Mutating a minibinder against adenylate kinase

Our target is adenylate kinase from Bacteroidota, possibly a single domain: MKIQIMGASSAGSTTLGLALAERLNIPFFDTDNYFWVKTDPPYTTKREPQLRNEMIKADMAKHESWIQAGSVIKWGADWEEMFDVVVFLYIPHELRMQRLIDREIERYGDVIFTDPTRAQQHKEFVDWAAKYDDPTFSGRSLVHHEAWLSRVNAKVLEIRGDTTVEERVQRVLAFLEGL

We start from this 94-residue minibinder: QDEVEEIIEEMLDELDEIIEGLDRRDDDNEEVDEALFLLIRFYKEAEKLYEEGNPEAMLELLDRYKAEFEEEPPGFTVVLEMIEEFREELEEVQ

The two are predicted to dock like this:
């Protein structure tokens, strides 16, 4: 059973993926571990697309079942055939934006409102993240995710709303049982 | 012109991938945060120039953001390499 979990930024794909991998006792693959070369400081060097594809596929080939978290939409069209199940996490716009703003406050504190430079950066980031629901946006968006979901040769489960990790796990397990 | 549009679309895709990769990180590194915000501005300006059909201004944009990212030498070689690659591609078709 080859399962992908995807959604907007901060939709909880990694958290659900780790929980499912533990419950099912199968390997977990995060695109971040293949996209970035491990450096100090981190996040400065990306792995070449051909190499990251070769590495993740070689690791996956060691197992019959696995969970993969993160988008592979831009990793090549052959990924459309790699999954048995795709779990799409969708959080409605207003709720998603409130979660993002709450996380920014928790991460940085009040400085994101009181310092003019940080306030401008915060505004720009919020405006950027809001574009996920804009059908004309060139970058990562709901429309691009839905187009991907229409192309995959997999059973698709959409989990809508801000549900708990355990509720999501139970939804996925029930979906798998009905296959 | 179709070639120019294709190059710019590839650049926007690569910018989006880098931004997504930084946005997903699990740390509070201020320098990485600054780079993320700068990349968001870069993407927005590039997207606007693309929509307006102004590819000559794109080369000026690339030069401006190259200067911005050169400020911190080890920090974001991924961005500097991307800018130079697309700058060369755009120059070759113009």
């Amino acid at each position: 059973m080859k399962i992908q979990i995807m959604g907007a930024s901060s939709a909880g794909s990694t958290t659900l993926g780790l929980a499912l991998a533990e419950r099912l006792n199968i390997p977990f693959f995060d695109t971040d571990n293949y996209f970035w070369v491990k450096t100090d400081p981190p996040y400065t060097t990306k792995r070449e697309p051909q190499l990251r594809n070769e590495m993740i596929k070689a690791d996956m080939a060691k197992h019959e079942s696995w969970i993969q978290a993160g988008s592979v939409i831009k990793w090549g069209a052959d990924w459309e055939e790699m999954f048995d199940v795709v779990v799409f996490l969708y959080i409605p716009h207003e709720l998603r934006m409130q979660r993002l703003i709450d996380r920014e406050i928790e991460r940085y504190g009040d400085v994101i409102f009181t310092d003019p430079t940080r306030a401008q950066q915060h505004k720009e980031f919020v405006d950027w993240a809001a574009k996920y629901d804009d059908p004309t946006f060139s970058g990562r968006s709901l429309v691009h995710h839905e187009a991907w979901l229409s192309r995959v040769n997999a059973k698709v489960l959409e989990i809508r709303g801000d549900t708990t990790v355990e509720e999501r796990v139970q939804r996925v397990l029930a979906f798998l049982e009905g296959l | 012109q179709d070639e120019v549009e294709e190059i710019i679309e590839e650049m926007l895709d690569e910018l989006d991938e880098i931004i997504e990769g930084l946005d997903r990180r699990d740390d509070d590194n201020e320098e990485v945060d600054e780079a993320l915000f700068l990349l968001i501005r870069f993407y927005k300006e590039a997207e606007k120039l693309y929509e307006e059909g102004n590819p000559e201004a794109m080369l000026e944009l690339l030069d401006r953001y190259k200067a911005e990212f050169e400020e911190e030498p080890p920090g974001f070689t991924v961005v500097l390499e991307m800018i130079e690659e697309f700058r060369e591609e755009l120059e070759e078709v113009q």

Nobody has measured binding here; every structure and outcome is a computed prediction.

We begin with binder mutations E17→K/D26→F/F37→Y. In helix 1, E17 pairs with target R52; loop residue D26 grazes target Y43; in helix 2, F37 rests against target Q121 and F125. The variant is predicted to impair binding severely. It cannot be placed reliably, so charge reversal near R52 is only a suspect.

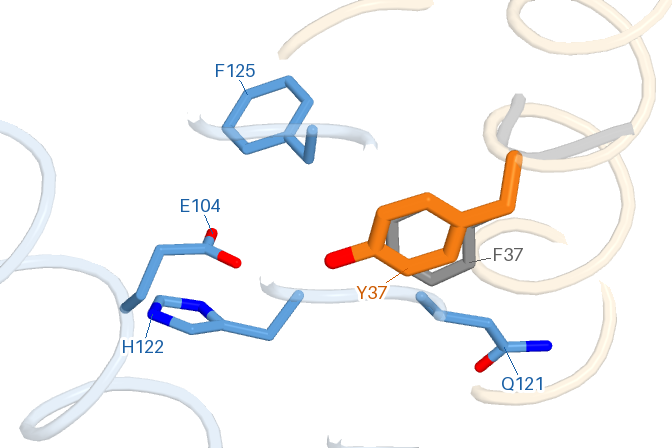
F37→Y overlaid on the earlier pose, with the old side chain gray, the new orange, and target residues including Q121 and F125 blue. These views use one predicted model apiece and draw its polar contacts as dashes; some don't hold up in repeat predictions, and the text doesn't count them.

E34→D/R41→N shortens two helix 2 residues, one hydrogen-bonded to target Q121, the other salt-bridged to target E124. It scores below the running best, still our starting design. Both bonds disappear, probably for lack of reach and, at 41, charge.

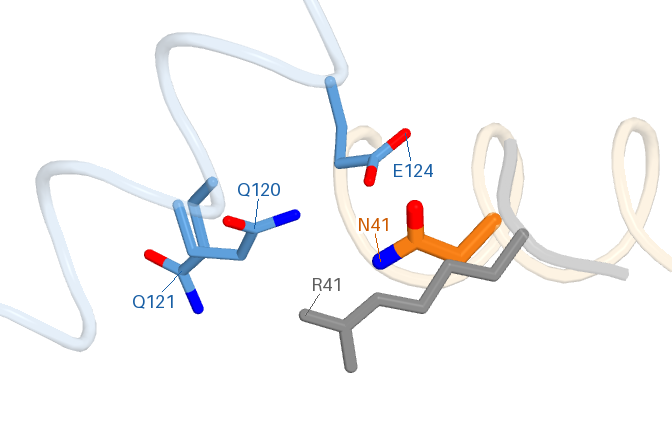
R41→N beside target Q121 and E124.

Next comes E14→D/E34→N/I40→F. E14 pairs with target K46, E34 bonds to target Q121, and I40 lies against target F125 and W128. This is computed to be strongly unfavorable. The binder shifts, D14 hardly reaches K46, and F40 keeps only W128. Lost reach and added bulk may both contribute.

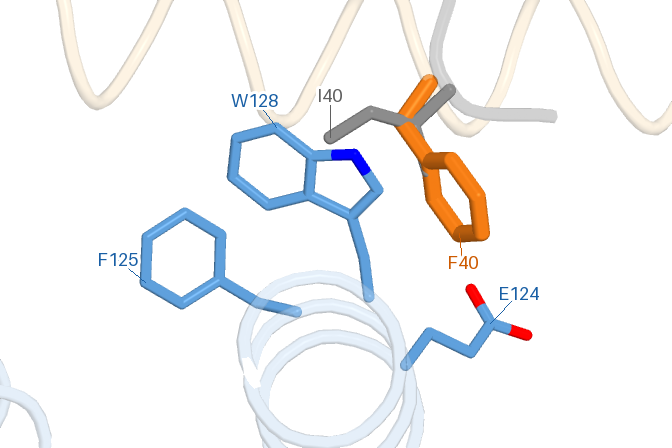
I40→F near target F125 and W128.

D23→P/D33→L/I40→S changes I40 again, along with D23, which engages target S9, F125 and R140, and D33, which hydrogen-bonds to target Y108. It scores far below the running best, with no dependable pose. Proline may disturb the end of helix 1, and serine offers aromatic rings little surface.

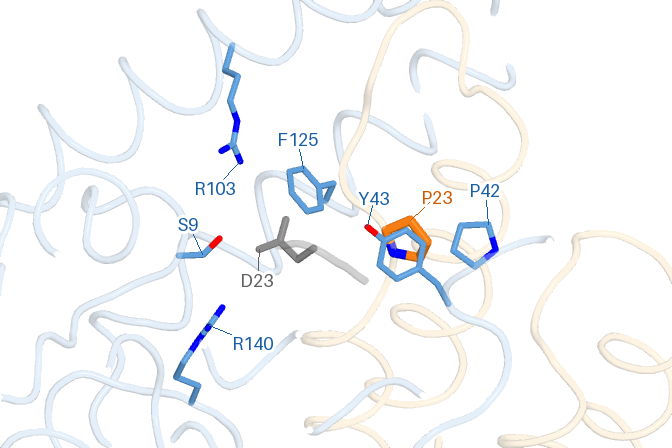
D23→P overlaid on the earlier pose, near target S9, F125 and R140.

Now take E17→M/L22→I. Besides its salt bridge, E17 touches target F35 and K74, while L22 touches target W36 and Y43. Predicted binding is essentially unchanged, so we keep neither. Both replacements preserve the packing, suggesting that the bridge to target R52 is dispensable.

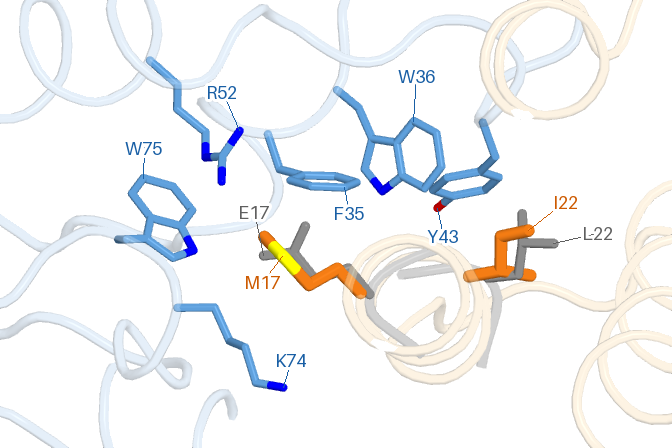
E17→M/L22→I with target F35, W36, Y43 and K74.

In I40→V/E47→D, we trim the isoleucine against target F125 and W128, and a glutamate hydrogen-bonded to target S138. The pair is predicted to improve binding and becomes the running best. V40 meets target E124 and F125, and D47 forms a salt bridge with target K131. Binder D23 also trades target R140 for R107. The shorter side chains may let the helices settle differently, though neither mutation can be credited alone.

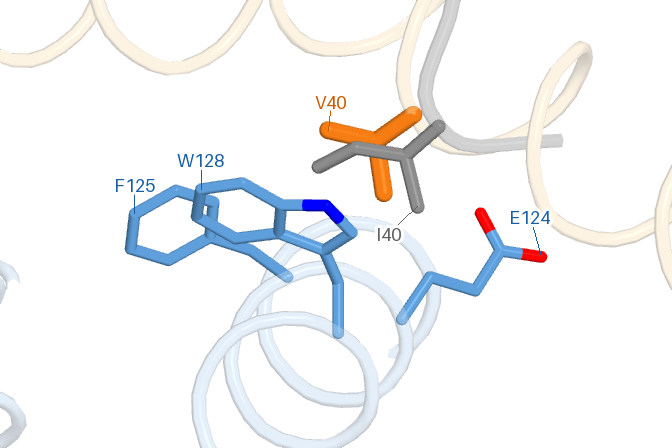
I40→V with target E124, F125 and W128.

On that background we try G21→H/R87→I. G21 skims target D32 and W36; R87, in helix 4, has no lasting contact. The variant scores level with the running best and is set aside. H21 hydrogen-bonds to D32 and lies against target F35 and W36, while I87 remains unengaged. The contacts do not explain why nothing is gained.

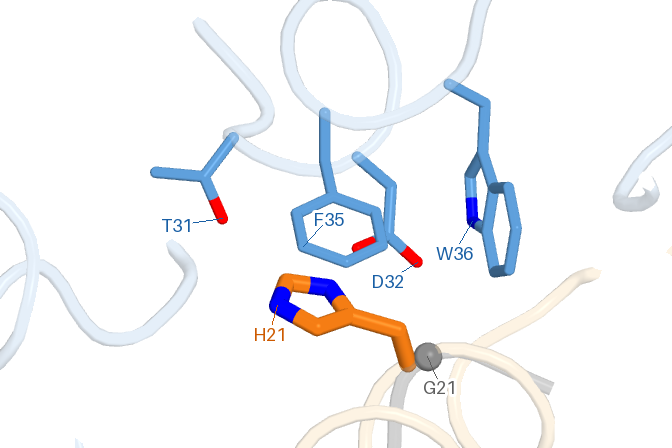
G21→H near target D32, F35 and W36.

What about D23→S/R24→K/V40→P? D23 now pairs with target R103 and R107, R24 pairs with target D32, and V40 touches target E124 and F125. The combination is computed to be unfavorable. K24 keeps its bridge and P40 its neighbors, but S23 loses both salt bridges. That loss, or proline straining helix 2, could be responsible.

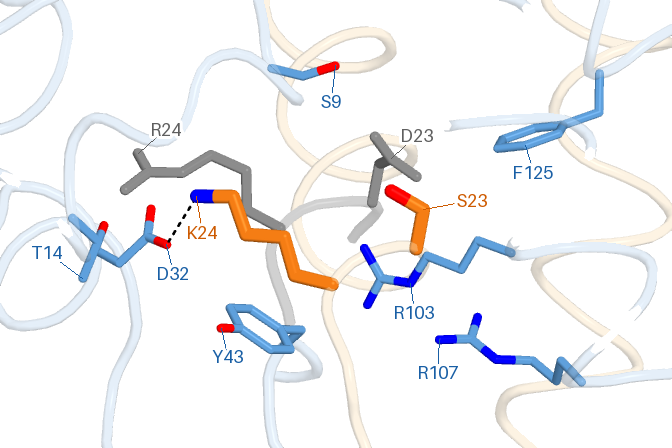
D23→S/R24→K with target D32, R103 and R107.

E31→I/Y43→F alters a glutamate that brushes target P41, and the binder's Y43, which leans on target W128 and F137. Predicted binding holds steady, and the running best stays. I31 settles against P41, and F43 keeps both aromatic partners, so the hydroxyl seems unnecessary.

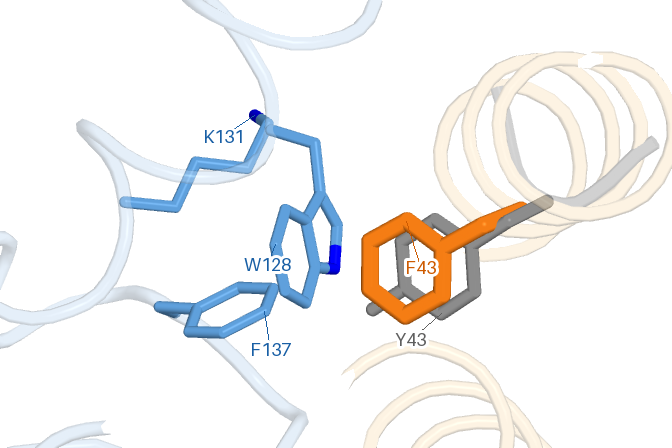
Binder Y43→F beside target W128 and F137.

With E17→V/F37→M/D47→K, we change E17 against target F35, F37 against target Y108, R118 and Q121, and D47, the partner of target K131. A large impairment of binding is predicted, and no reliable placement emerges. Repulsion between K47 and K131 is plausible, though the other mutations may matter too.

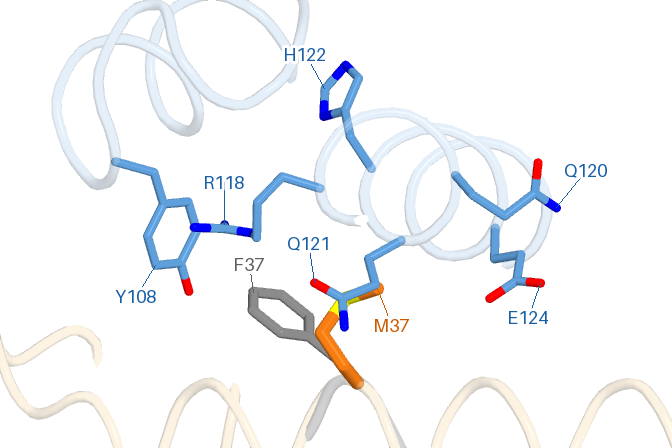
F37→M overlaid on the earlier pose, near target Y108, R118 and Q121.

D23→Q/E31→Q/F37→Y revisits the aspartate between two target arginines, the glutamate near target P41 and the ring against target Y108. It scores below the running best. Q23 touches target S9 and W128, Q31 has no stable partner, and Y37 hydrogen-bonds to target E104. Losing the charge at 23 is again a likely cost.

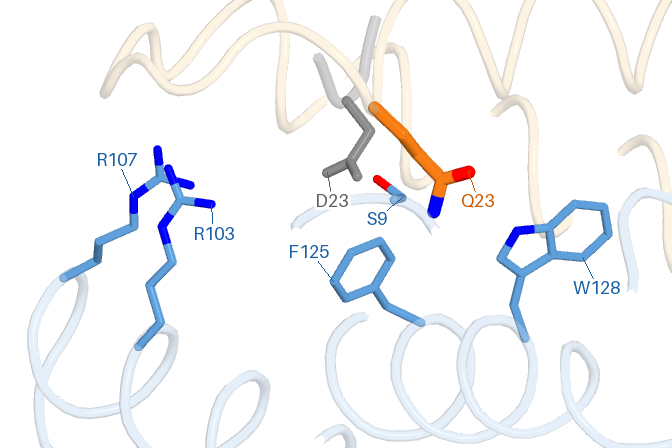
D23→Q with target S9, R103, R107 and W128.

Consider R25→D/R41→K. Loop residue R25 lies on target Y43 and bonds to target Y108, close to the like-charged target R107; R41 pairs with target E124. The result is computed to be highly unfavorable. D25 gains a salt bridge to target R103, but K41 scarcely reaches E124. Apparently the new pairing cannot replace what the binder's arginines supply.

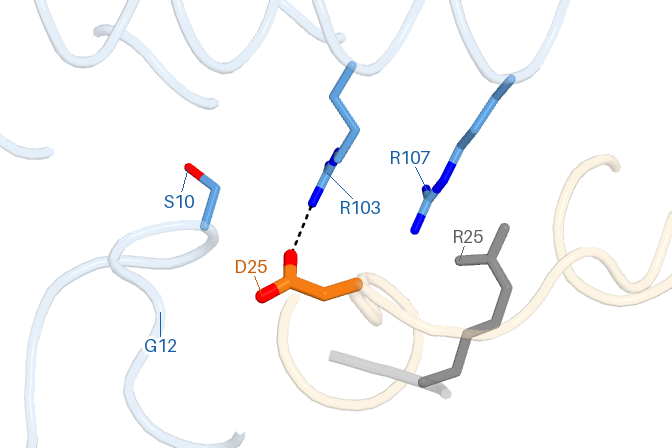
R25→D near target R103 and R107, with the old binder overlaid on the new pose.

In I18→F/F76→Y, I18 only grazes target W36, while loop residue F76 covers target Y43 and T44. The computed effect is neutral, and neither is kept. F18 gains packing against W36 and T44, but Y76 disengages, and binder T77 and V78 lose their backbone hydrogen bonds to T44. Gain and loss may cancel.

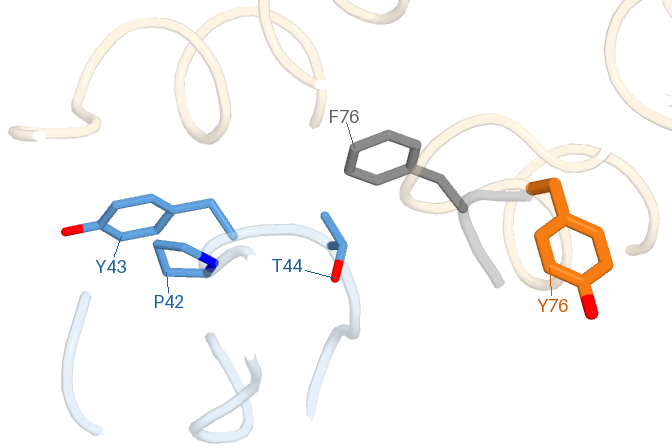
F76→Y beside target Y43 and T44.

D23→G/E45→Q/F76→M removes the side chain pairing with target R103 and R107, neutralizes the unengaged E45, and replaces that same loop ring. This is predicted to impair binding. G23 merely brushes R107, Q45 stays free, and M76 retains only target T44. The missing salt bridges again offer a reasonable explanation.

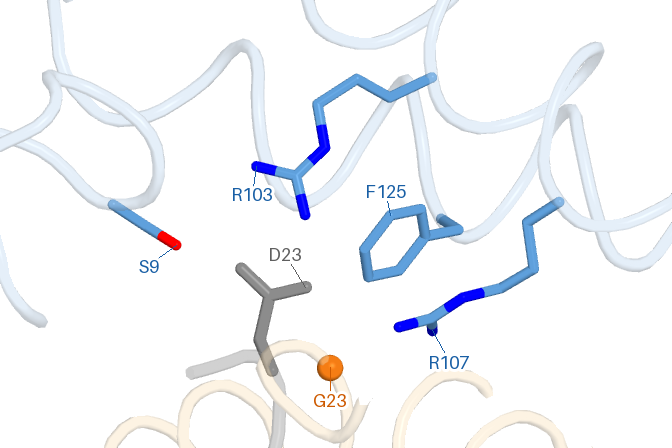
D23→G with target S9, R103 and R107.

We turn to D16→V/D33→E/F37→R. D16 hydrogen-bonds to target W128 and the backbone of target R140, while D33 and F37 both press against target Y108. The variant scores below the running best. V16 swaps its bonds for contact with target W128 and F137; E33 and R37 bond to Y108 without packing against it. Either loss could matter.

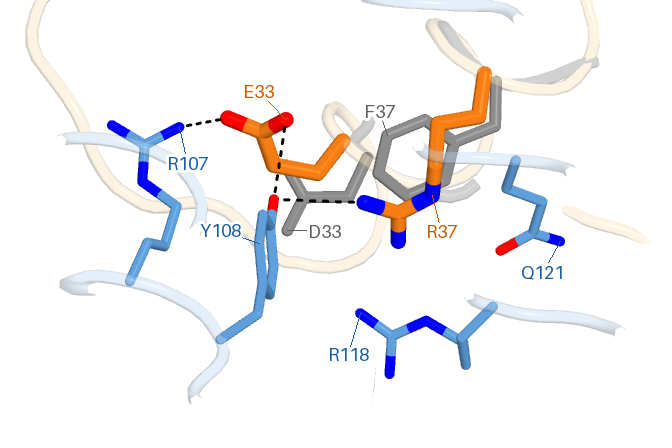
D33→E/F37→R around target Y108 and Q121.

G21→H/K44→L/F76→M changes the glycine near target D32 and W36, a lysine salt-bridged to target E124, and the ring on target Y43 and T44. It is computed to be favorable, and all three mutations are carried forward. H21 bonds to D32 and contacts target T31, F35 and W36; L44 spreads across target E124, D127 and W128; M76 touches T44. Added packing probably helps. Only L44 is new to us, but H21 and M76 have different companions here, so we cannot single it out.

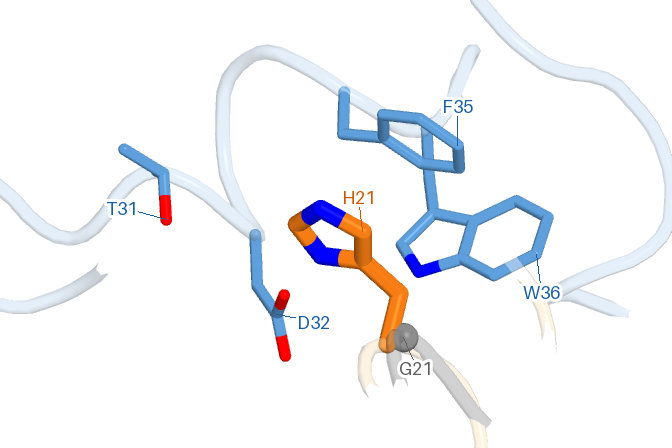
G21→H with target T31, D32, F35 and W36.

From there, D33→L/L44→I replaces the aspartate bonded to target Y108 and reshapes the leucine spanning target E124, D127 and W128. The pair is predicted to impair binding and is dropped. L33 touches Y108 without a hydrogen bond, and I44 reaches only E124, suggesting that hydrophobicity alone is not enough.

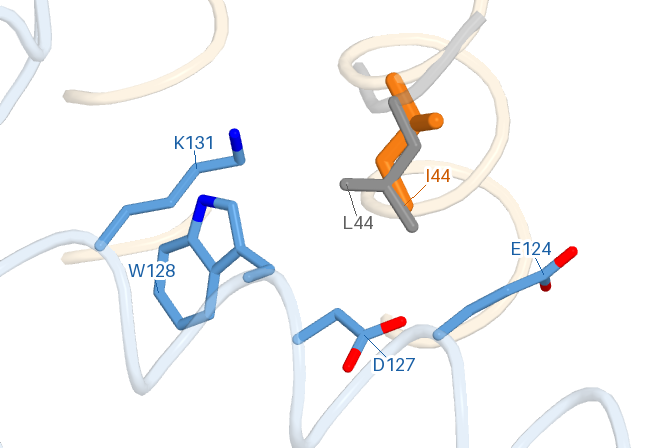
L44→I beside target E124, D127 and W128.

The overall best carries G21→H/I40→V/K44→L/E47→D/F76→M and scores far above the start, with a confidently predicted interface: QDEVEEIIEEMLDELDEIIEHLDRRDDDNEEVDEALFLLVRFYLEADKLYEEGNPEAMLELLDRYKAEFEEEPPGMTVVLEMIEEFREELEEVQ

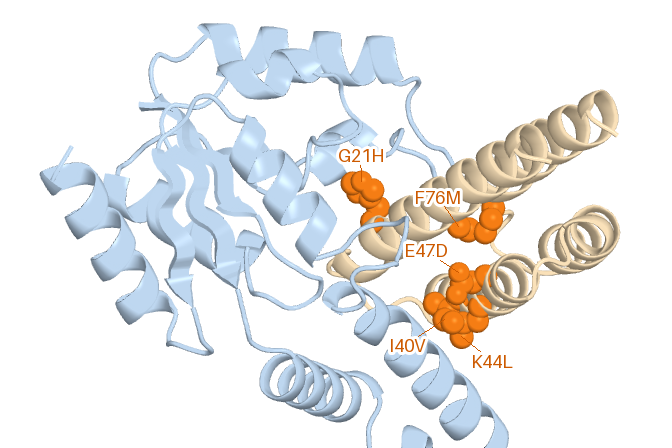
The final complex, with the target pale blue, the binder pale orange and the mutated side chains as orange spheres.

So what does this target want? The predictions favor matched charges with enough reach: binder D23 at target R103 and R107, D47 at target K131, R24 at target D30 and D32, and R41 at target E124. They also favor hydrogen-bonding aspartates at binder positions 16 and 33.

For packing, they favor histidine at 21 against target F35 and W36, phenylalanine at 37 against target Y108, and a group of valine at 40, an aromatic ring at 43 and leucine at 44 over target F125, W128 and F137. Binder T77 and V78 add backbone bonds to target T44.

They argue against removing the charge at 23, reversing charges at 17, 25 or 47, shortening R41, and putting proline in the contacting helices. Since every variant combines mutations, each of these preferences remains an inference.